The target is the bacterial 50S ribosomal protein L7/L12.

Target sequence: MADEAQKSETVEVPEKFKALVEQIEKLTALELSDNVELTAAGANKISVIKIVREVTQKGLKEAKDMVDGAPKVVKEGATKEEADELKKKLEEAGAQVTLK

Starting nanobody, numbered sequentially like the target: QVQLQESGGGLVQAGGSLRLSCKASGITFSRYDMTWYRQAPGKERELVALILSDGDSLTVDSVKGRFTISRDNVQNTVYLEMNNLKPEDTAVYYCNAFDDRLNADYWGQGTQVTVSS

Modelled complex:
């Protein structure tokens, strides 16, 4: 009696592992690429405008218009590190920020 | 002992011009962002013009082309040149100095601008 109970569990593993790995990779890629949206400028609007000017490299007038136009995306496709750093900067200036 | 002193306000006819000055003392003026605000009777105080410590500046749309902000870091003074004045420009004009590293601002006492028709 050739007992396939010795068949390795390794045989059942590849297909299920592929699908799981692909799901993890998709989720990880989405979490590594964020848009940073300014939702409200808060009390320190001048500081927020200066941060937006630095990040967008736009003129001061255009940066003010972006801040006045909140909710507004101020950085697209940021890495998690970039998005977290910018969010922290903006929140320290009193802004409300969403990562999308 | 930070002091901001506005001057140059007054009564002017529509279409006229005024130059406001705000002299600062007790701060390292060149490090501060300087702002002109105004408050008309019964209204909230509103931004008019901003000039950053790096010299970059803006004016709000309602005064674009009529008002010019500038600064003199030797005289520790910020200016607002107001041309083609209109009755809706009537307000108390306030100078503000802000340093976002200290999260601190200072206000002048204001200067009255009255534009008659």
């Amino acid at each position: 009696m050739a007992d396939e109970a010795q068949k390795s569990e390794t045989v059942e593993v590849p297909e299920k592992f592929k699908a799981l790995v692909e799901q993890i990779e998709k989720l990880t890629a989405l979490e590594l690429s964020d848009n940073v949206e300014l939702t409200a400028a808060g009390a320190n609007k001048i500081s927020v405008i200066k941060i937006v000017r630095e990040v967008t490299q736009k003129g001061l007038k255009e940066a003010k218009d972006m801040v006045d136009g909140a909710p507004k995306v101020v950085k697209e496709g940021a890495t998690k590190e970039e998005a977290d750093e910018l969010k922290k900067k903006l929140e320290e200036a009193g802004a409300q920020v969403t990562l999308k | 002992q930070v002091q901001l002193q506005e001057s140059g306000g007054g009564l002017v006819q529509a279409g006229g011009s005024l130059r406001l000055s705000c002299k600062a003392s007790g701060i390292t003026f060149s490090r501060y962002d300087m702002t002109w605000y105004r408050q008309a009777p019964g209204k909230e105080r509103e931004l008019v013009a901003l000039i950053l410590s790096d010299g970059d500046s803006l004016t709000v749309d309602s005064v674009k082309g009529r008002f010019t902000i500038s600064r003199d870091n030797v005289q520790n003074t910020v200016y607002l040149e107001m041309n083609n004045l209109k009755p809706e420009d009537t307000a108390v004009y306030y100078c503000n100095a802000f340093d976002d590293r200290l999260n601190a601002d200072y206000w002048g006492q204001g200067t009255q601008v009255t534009v008659s028709s």

All structures and binding outcomes here are computational estimates, and none has been measured.

## Mutant 1: F98L and D100W

These CDR3 changes leave predicted binding about the same. The binder's Phe98 only grazes target Asn44 and Ser47, whereas leucine rests against target Ile46. Tryptophan gives up Asp100's salt bridge to target Lys50. A nonpolar gain may offset an electrostatic loss, and the starting design is kept.

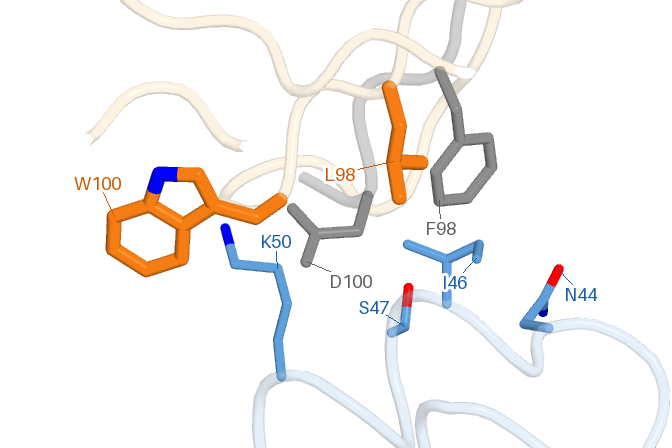
F98L and D100W near target Asn44, Ile46, Ser47 and Lys50, with old side chains gray, new ones orange and target residues blue. The close-ups each come from a single predicted structure, whose polar contacts are dashed; the text follows the consensus of the predictions, so the two can differ.

## Mutant 2: T59D and N103Y

The calculation favors this pair, which becomes the best design so far. In CDR2, Thr59 has no lasting contact, while Asp59 makes a backbone hydrogen bond to target Lys61. In CDR3, Asn103's hydrogen bond to the target's loop residue Asn44 gives way to a tyrosine lying against Asn44 and Ala93. Either change could account for the gain, which comes despite binder Asp33 no longer packing against target Lys50.

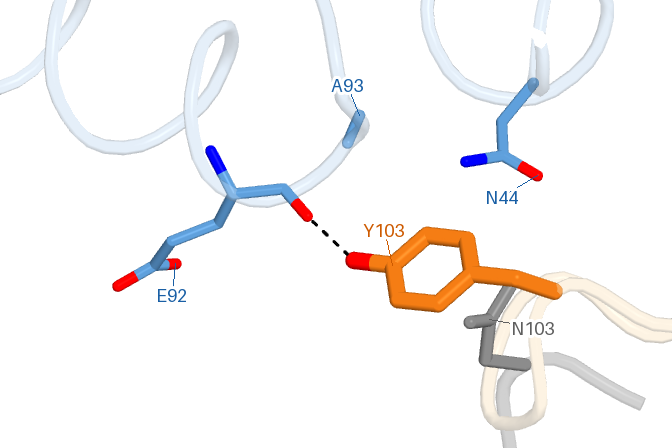
N103Y with target Asn44, Glu92 and Ala93.

## Mutant 3: D54E and Y103N

The modelled interaction gets much weaker. In CDR2, Glu54 keeps Asp54's salt bridge to target Arg53, but the restored Asn103 makes no lasting contact where tyrosine met target Asn44 and Ala93. New packing by binder Leu47 on target Ile46 and binder Leu50 on target Leu60 suggests a shifted pose, perhaps caused by the longer acid. Neither change is kept.

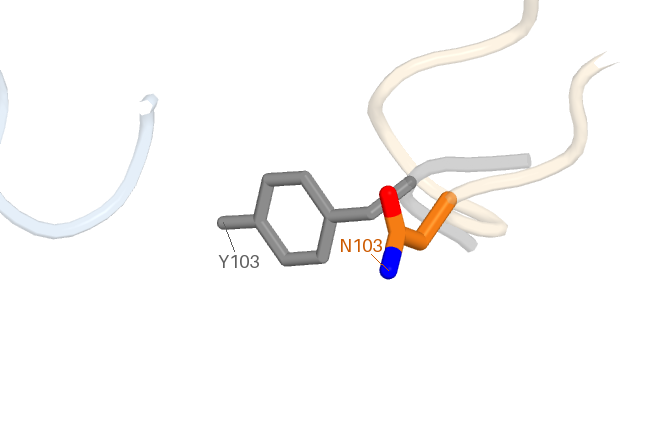
Y103N, with the old binder laid onto the new pose and no target residue close enough to draw.

## Mutant 4: L52S and F98I

This mutant underperforms badly in silico and is dropped. No reliable pose emerges, so only the old contacts can guide us. Leu52 in CDR2 lies against target Lys50 and Leu60, and Phe98 now rests on target Ile46. Small, polar serine probably cannot cover the surface that leucine does, though isoleucine at 98 may share the blame.

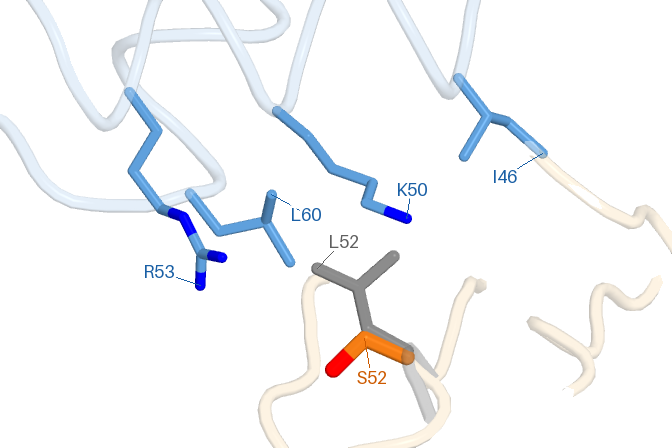
L52S laid onto the earlier design's pose, with target Ile46, Lys50, Arg53 and Leu60.

## Mutant 5: S57A and L58F

Together these CDR2 changes are predicted to weaken binding sharply, and both are discarded. Ser57 only brushes target Leu60, while Leu58 nestles against target Leu60, Lys61 and Lys64. Lysine's carbon chain offers a nonpolar surface that suits leucine. A rigid ring may fit it poorly, but the mutant has no dependable pose in which to check.

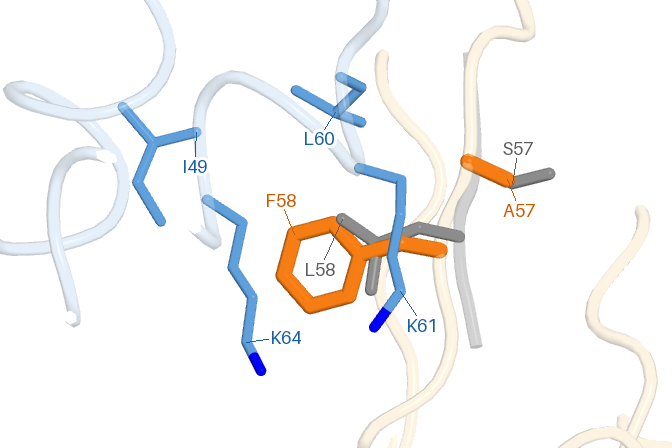
S57A and L58F with target Ile49, Leu60, Lys61 and Lys64.

## Mutant 6: D33L and L50Y

The calculation strongly disfavors this pair, so it is not kept. Asp33 in CDR1 pairs with target Lys50, and both it and Leu50 in CDR2 sit against target Ile46. Leucine at 33 cannot make a salt bridge, and tyrosine at 50 brings a hydroxyl to a nonpolar patch. Both are plausible costs, but the new pose is too uncertain to tell.

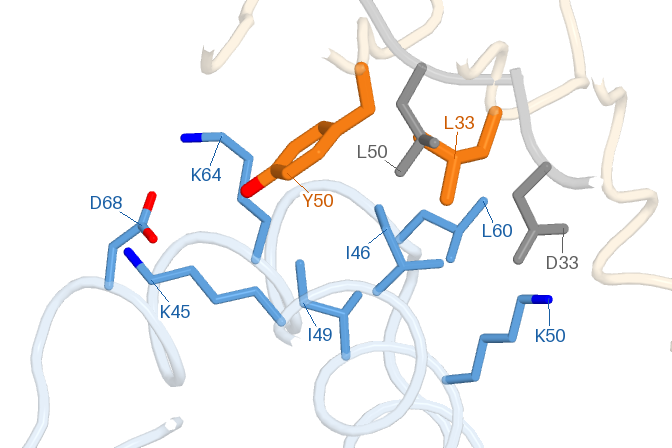
D33L and L50Y with target residues including Ile46, Ile49, Lys50 and Leu60.

## Mutant 7: T35N and Y103H

Predicted binding is far weaker, and the best design so far stands. In CDR1, Asn35 skims target Ile46 just as Thr35 does. His103 loses the tyrosine's hold on target Asn44 and Ala93, while binder Asp33 regains its packing on target Lys50. The lost ring contact may matter, as may placing a more polar group beside Ile46.

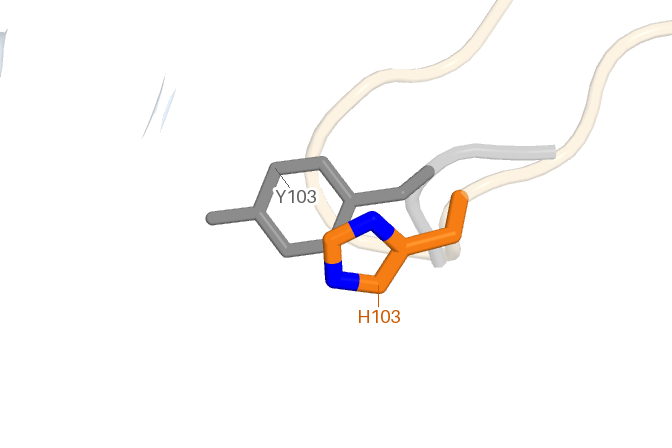
Y103H, with the old binder laid onto the new pose and no target residue near enough to show.

## Mutant 8: D33I and Y103T

In silico, this mutant underperforms by a wide margin and is set aside. Isoleucine removes the charge that Asp33 offers target Lys50, and threonine is probably too short to replace Tyr103 against target Asn44 and Ala93. As in mutant 6, a nonpolar residue at 33 comes with no trustworthy pose, though again it is not the only change.

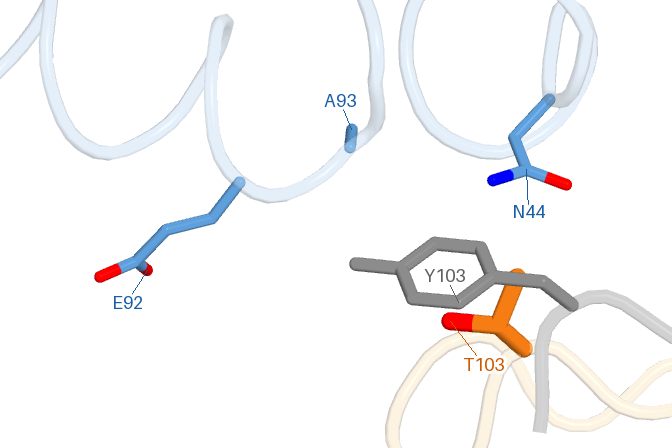
Y103T with target Asn44, Glu92 and Ala93.

## Mutant 9: D33K and L58F

These changes are predicted to weaken binding greatly and are not carried forward. Lysine at 33 would put a positive charge where aspartate pairs with target Lys50, inviting repulsion. Phenylalanine again replaces the leucine lying against target Leu60, Lys61 and Lys64. The complex cannot be modelled with confidence, and since L58F also appears in mutant 5, charge reversal need not be the whole explanation.

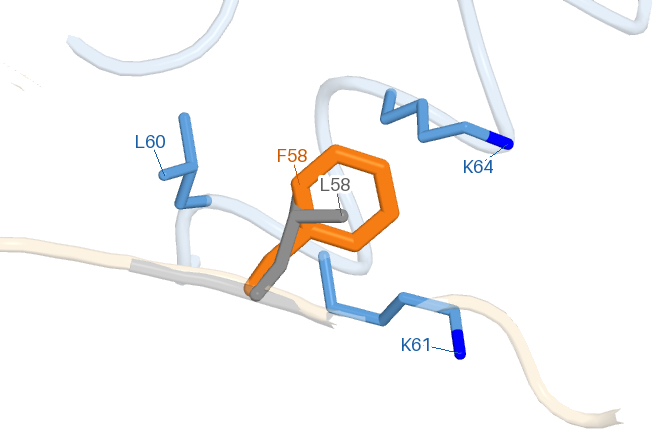
L58F laid onto the earlier design's pose, with target Leu60, Lys61 and Lys64.

## Mutant 10: L52R and D59N

This pair is heavily disfavored by the calculation and is dropped, with no reliable pose to inspect. Arginine replaces Leu52, which rests on target Lys50 and Leu60, and would add positive charge to an already basic neighborhood. Asp59's hydrogen bond to target Lys61 involves backbone, so asparagine could in principle keep it. That makes position 52 the likelier cause.

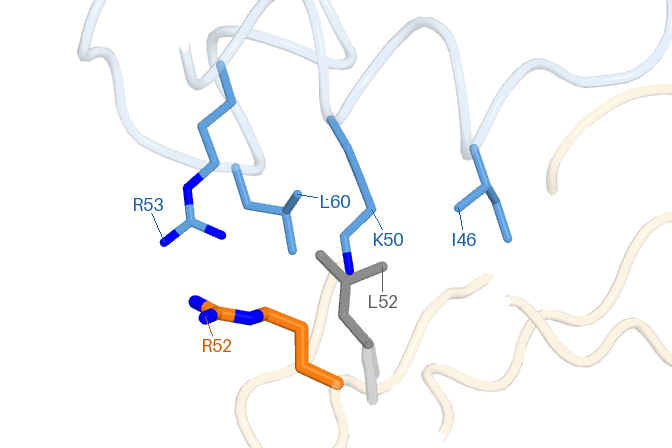
L52R with target Ile46, Lys50, Arg53 and Leu60.

## Mutant 11: L58V and D100A

The modelled interaction becomes far weaker, so neither change stays. Valine has less reach than Leu58 toward target Leu60, Lys61 and Lys64, and alanine cannot keep Asp100's salt bridge to target Lys50. No convincing pose is found. Mutant 1 tolerates losing that bridge, which casts suspicion on position 58, although its companion change may have compensated.

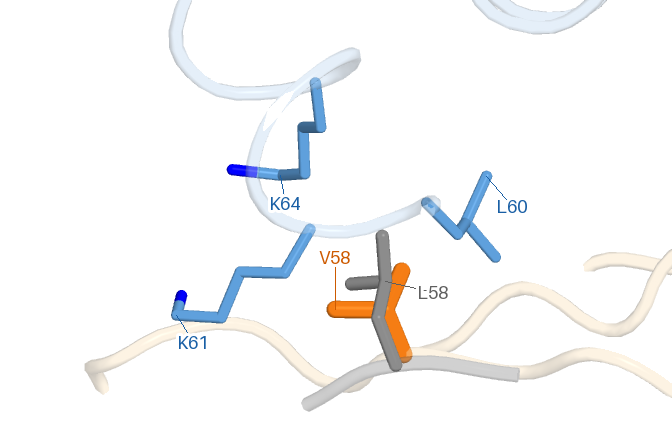
L58V with target Leu60, Lys61 and Lys64.

## Mutant 12: L50F and D105E

This mutant outperforms the best design so far in silico and takes its place. Leu50 contacts target Ile46, whereas Phe50 spans both Ile46 and Leu60. Position 105 in CDR3 has no lasting contact with either acid, so fuller coverage of the nonpolar patch is the likelier source of the gain. Elsewhere, binder Asp33 packs against target Lys50 again and binder Tyr103 leaves target Asn44.

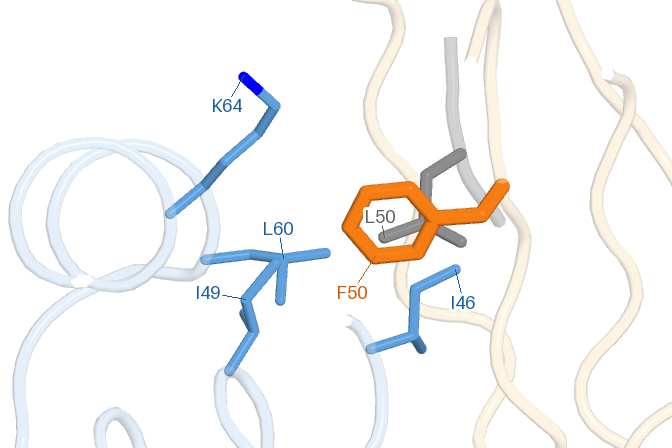
L50F with target Ile46, Ile49, Leu60 and Lys64.

## Mutant 13: L52I and F98L

The calculation disfavors these changes, and they are not kept. Ile52 retains leucine's contact with target Lys50 but loses Leu60, suggesting that the position of the branch matters. Phe98, which now lies against target Asn44, becomes a leucine that just grazes target Ser47. Binder Thr35 also loses its packing on target Ile46.

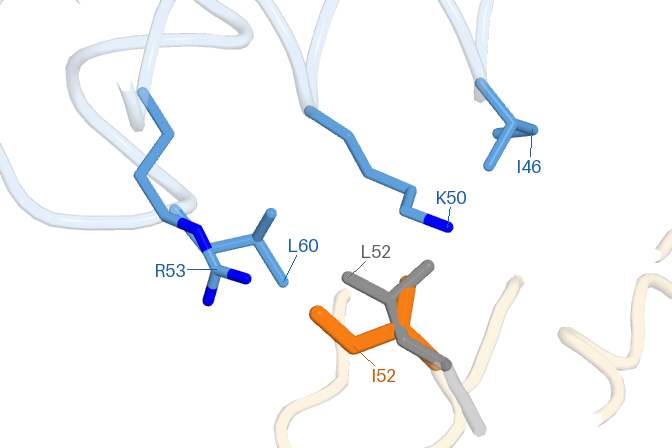
L52I with target Ile46, Lys50, Arg53 and Leu60.

## Mutant 14: F98L and D100E

Binding is predicted to weaken, leaving mutant 12 as the best design so far. Glu100 preserves the salt bridge to target Lys50 and adds a hydrogen bond to target Ser47. However, Leu98 loses phenylalanine's contact with target Asn44, and binder Asp33 stops packing against Lys50. Those losses may outweigh the new bond.

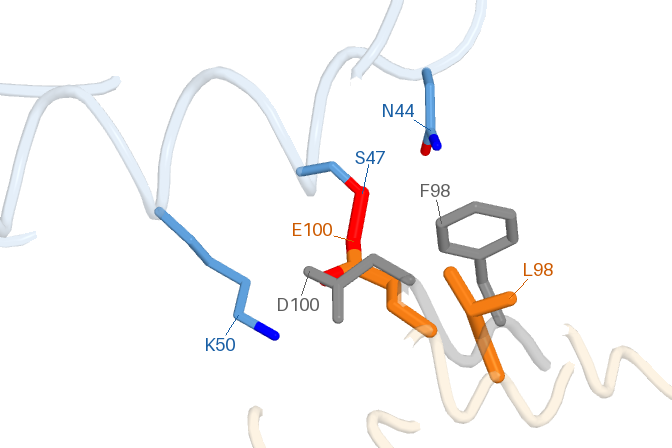
F98L and D100E with target Asn44, Ser47 and Lys50.

## Mutant 15: F98K and Y103N

The modelled interaction gets stronger, and this becomes the best design so far. Lys98 donates a hydrogen bond to target Asn44, where phenylalanine only packed, and binder Asp100 gains one to target Ser47. Asn103 has no lasting contact, but by now Tyr103 merely brushes target Glu92, so there is probably little to lose. The same reversal appears in mutant 3, a reminder that a change's value can depend on its surroundings.

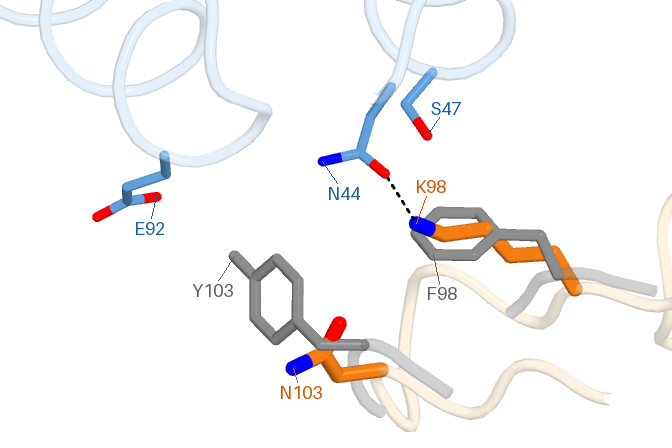
F98K and Y103N with target Asn44, Ser47 and Glu92.

## Mutant 16: D54E and K98Y

This pair is predicted to weaken binding markedly and is discarded. The contacts explain little: Glu54 still pairs with target Arg53, and Tyr98 keeps a hydrogen bond to target Asn44 while also packing against it. Binder Asp61 gains a salt bridge to target Lys61, although binder Thr35 and Asp56 lose packing on target Ile46 and Leu60, respectively. D54E also features in mutant 3, so the longer acid is a suspect.

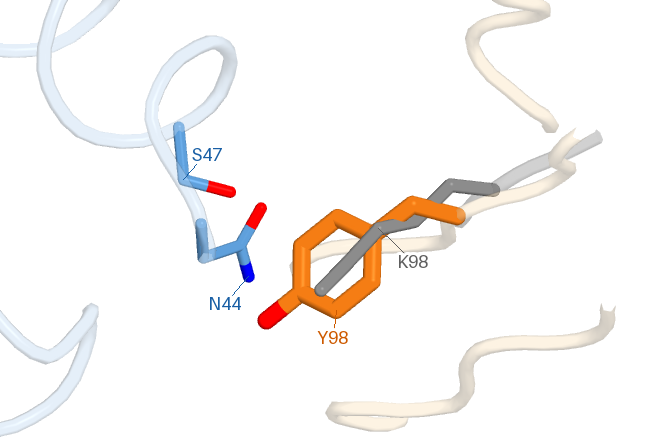
K98Y with target Asn44 and Ser47.

## Mutant 17: D56Y and S57D

The calculation strongly disfavors these CDR2 changes, and neither is kept. Asp56 forms a salt bridge with target Arg53 and rests on target Leu60, while tyrosine only skims them. Position 57 stays marginal to Leu60 as either serine or aspartate. Losing Asp56 is probably the main cost, which new packing of binder Val60 on target Lys64 does not repay.

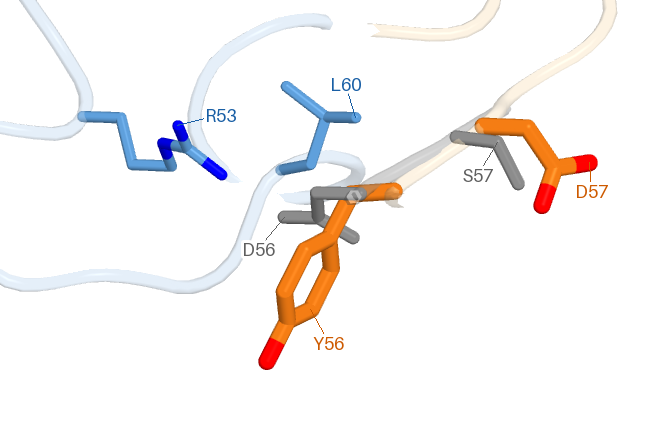
D56Y and S57D with target Arg53 and Leu60.

## Mutant 18: L52I and D100T

This mutant underperforms severely in silico and is dropped. Ile52 again keeps target Lys50 but misses Leu60. Thr100 only grazes target Ser47, giving up aspartate's hydrogen bond there and its salt bridge to Lys50. The drop exceeds that of mutant 13, which suggests Asp100 matters here, though the two mutants start from different designs.

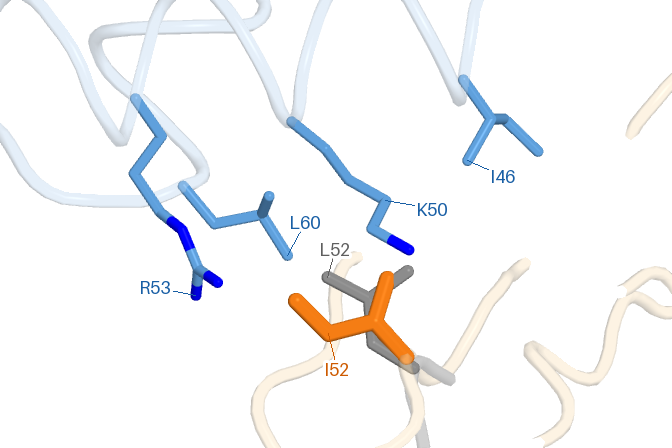
L52I with target Ile46, Lys50, Arg53 and Leu60.

## What the target wants

The best design overall is mutant 15, carrying L50F, T59D, F98K and D105E, with position 103 back to asparagine. It is predicted to bind far more strongly than the starting design, and its interface is modelled with confidence.

Final sequence: QVQLQESGGGLVQAGGSLRLSCKASGITFSRYDMTWYRQAPGKERELVAFILSDGDSLDVDSVKGRFTISRDNVQNTVYLEMNNLKPEDTAVYYCNAKDDRLNAEYWGQGTQVTVSS

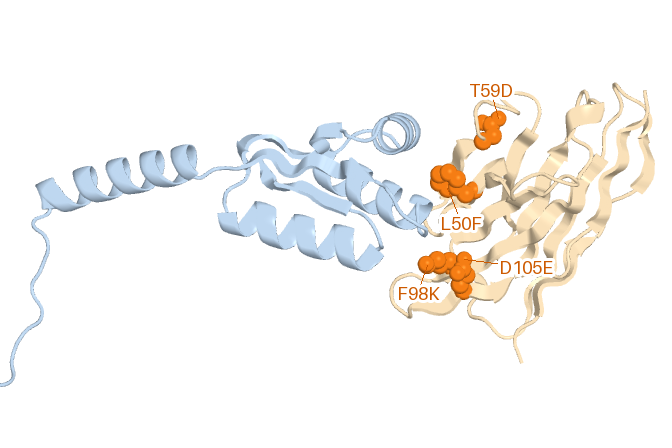
The final complex, with the target pale blue, the binder pale orange and side chains that differ from the start as orange spheres.

The predictions favor a close-fitting nonpolar center against the target's helices. Binder Phe50 covers target Ile46 and Leu60, with Thr35 also on Ile46. Leu52 lies against target Lys50 and Leu60, and Leu58 against Leu60, Lys61 and Lys64. Around this center they favor short acidic side chains: binder Asp33 and Asp100 for target Lys50, and Asp54 and Asp56 for target Arg53. At the edge, binder Lys98 suits target Asn44, and Asp100 also reaches Ser47. Positions 59, 103 and 105 make no lasting contact in the final model.

Because the changes come in pairs, individual effects remain inferences. Still, the predictions argue against replacing the leucines at 52 and 58, removing the acids at 33 and 56, lengthening Asp54, putting tyrosine at 50, or bringing positive charge near target Lys50 and Arg53.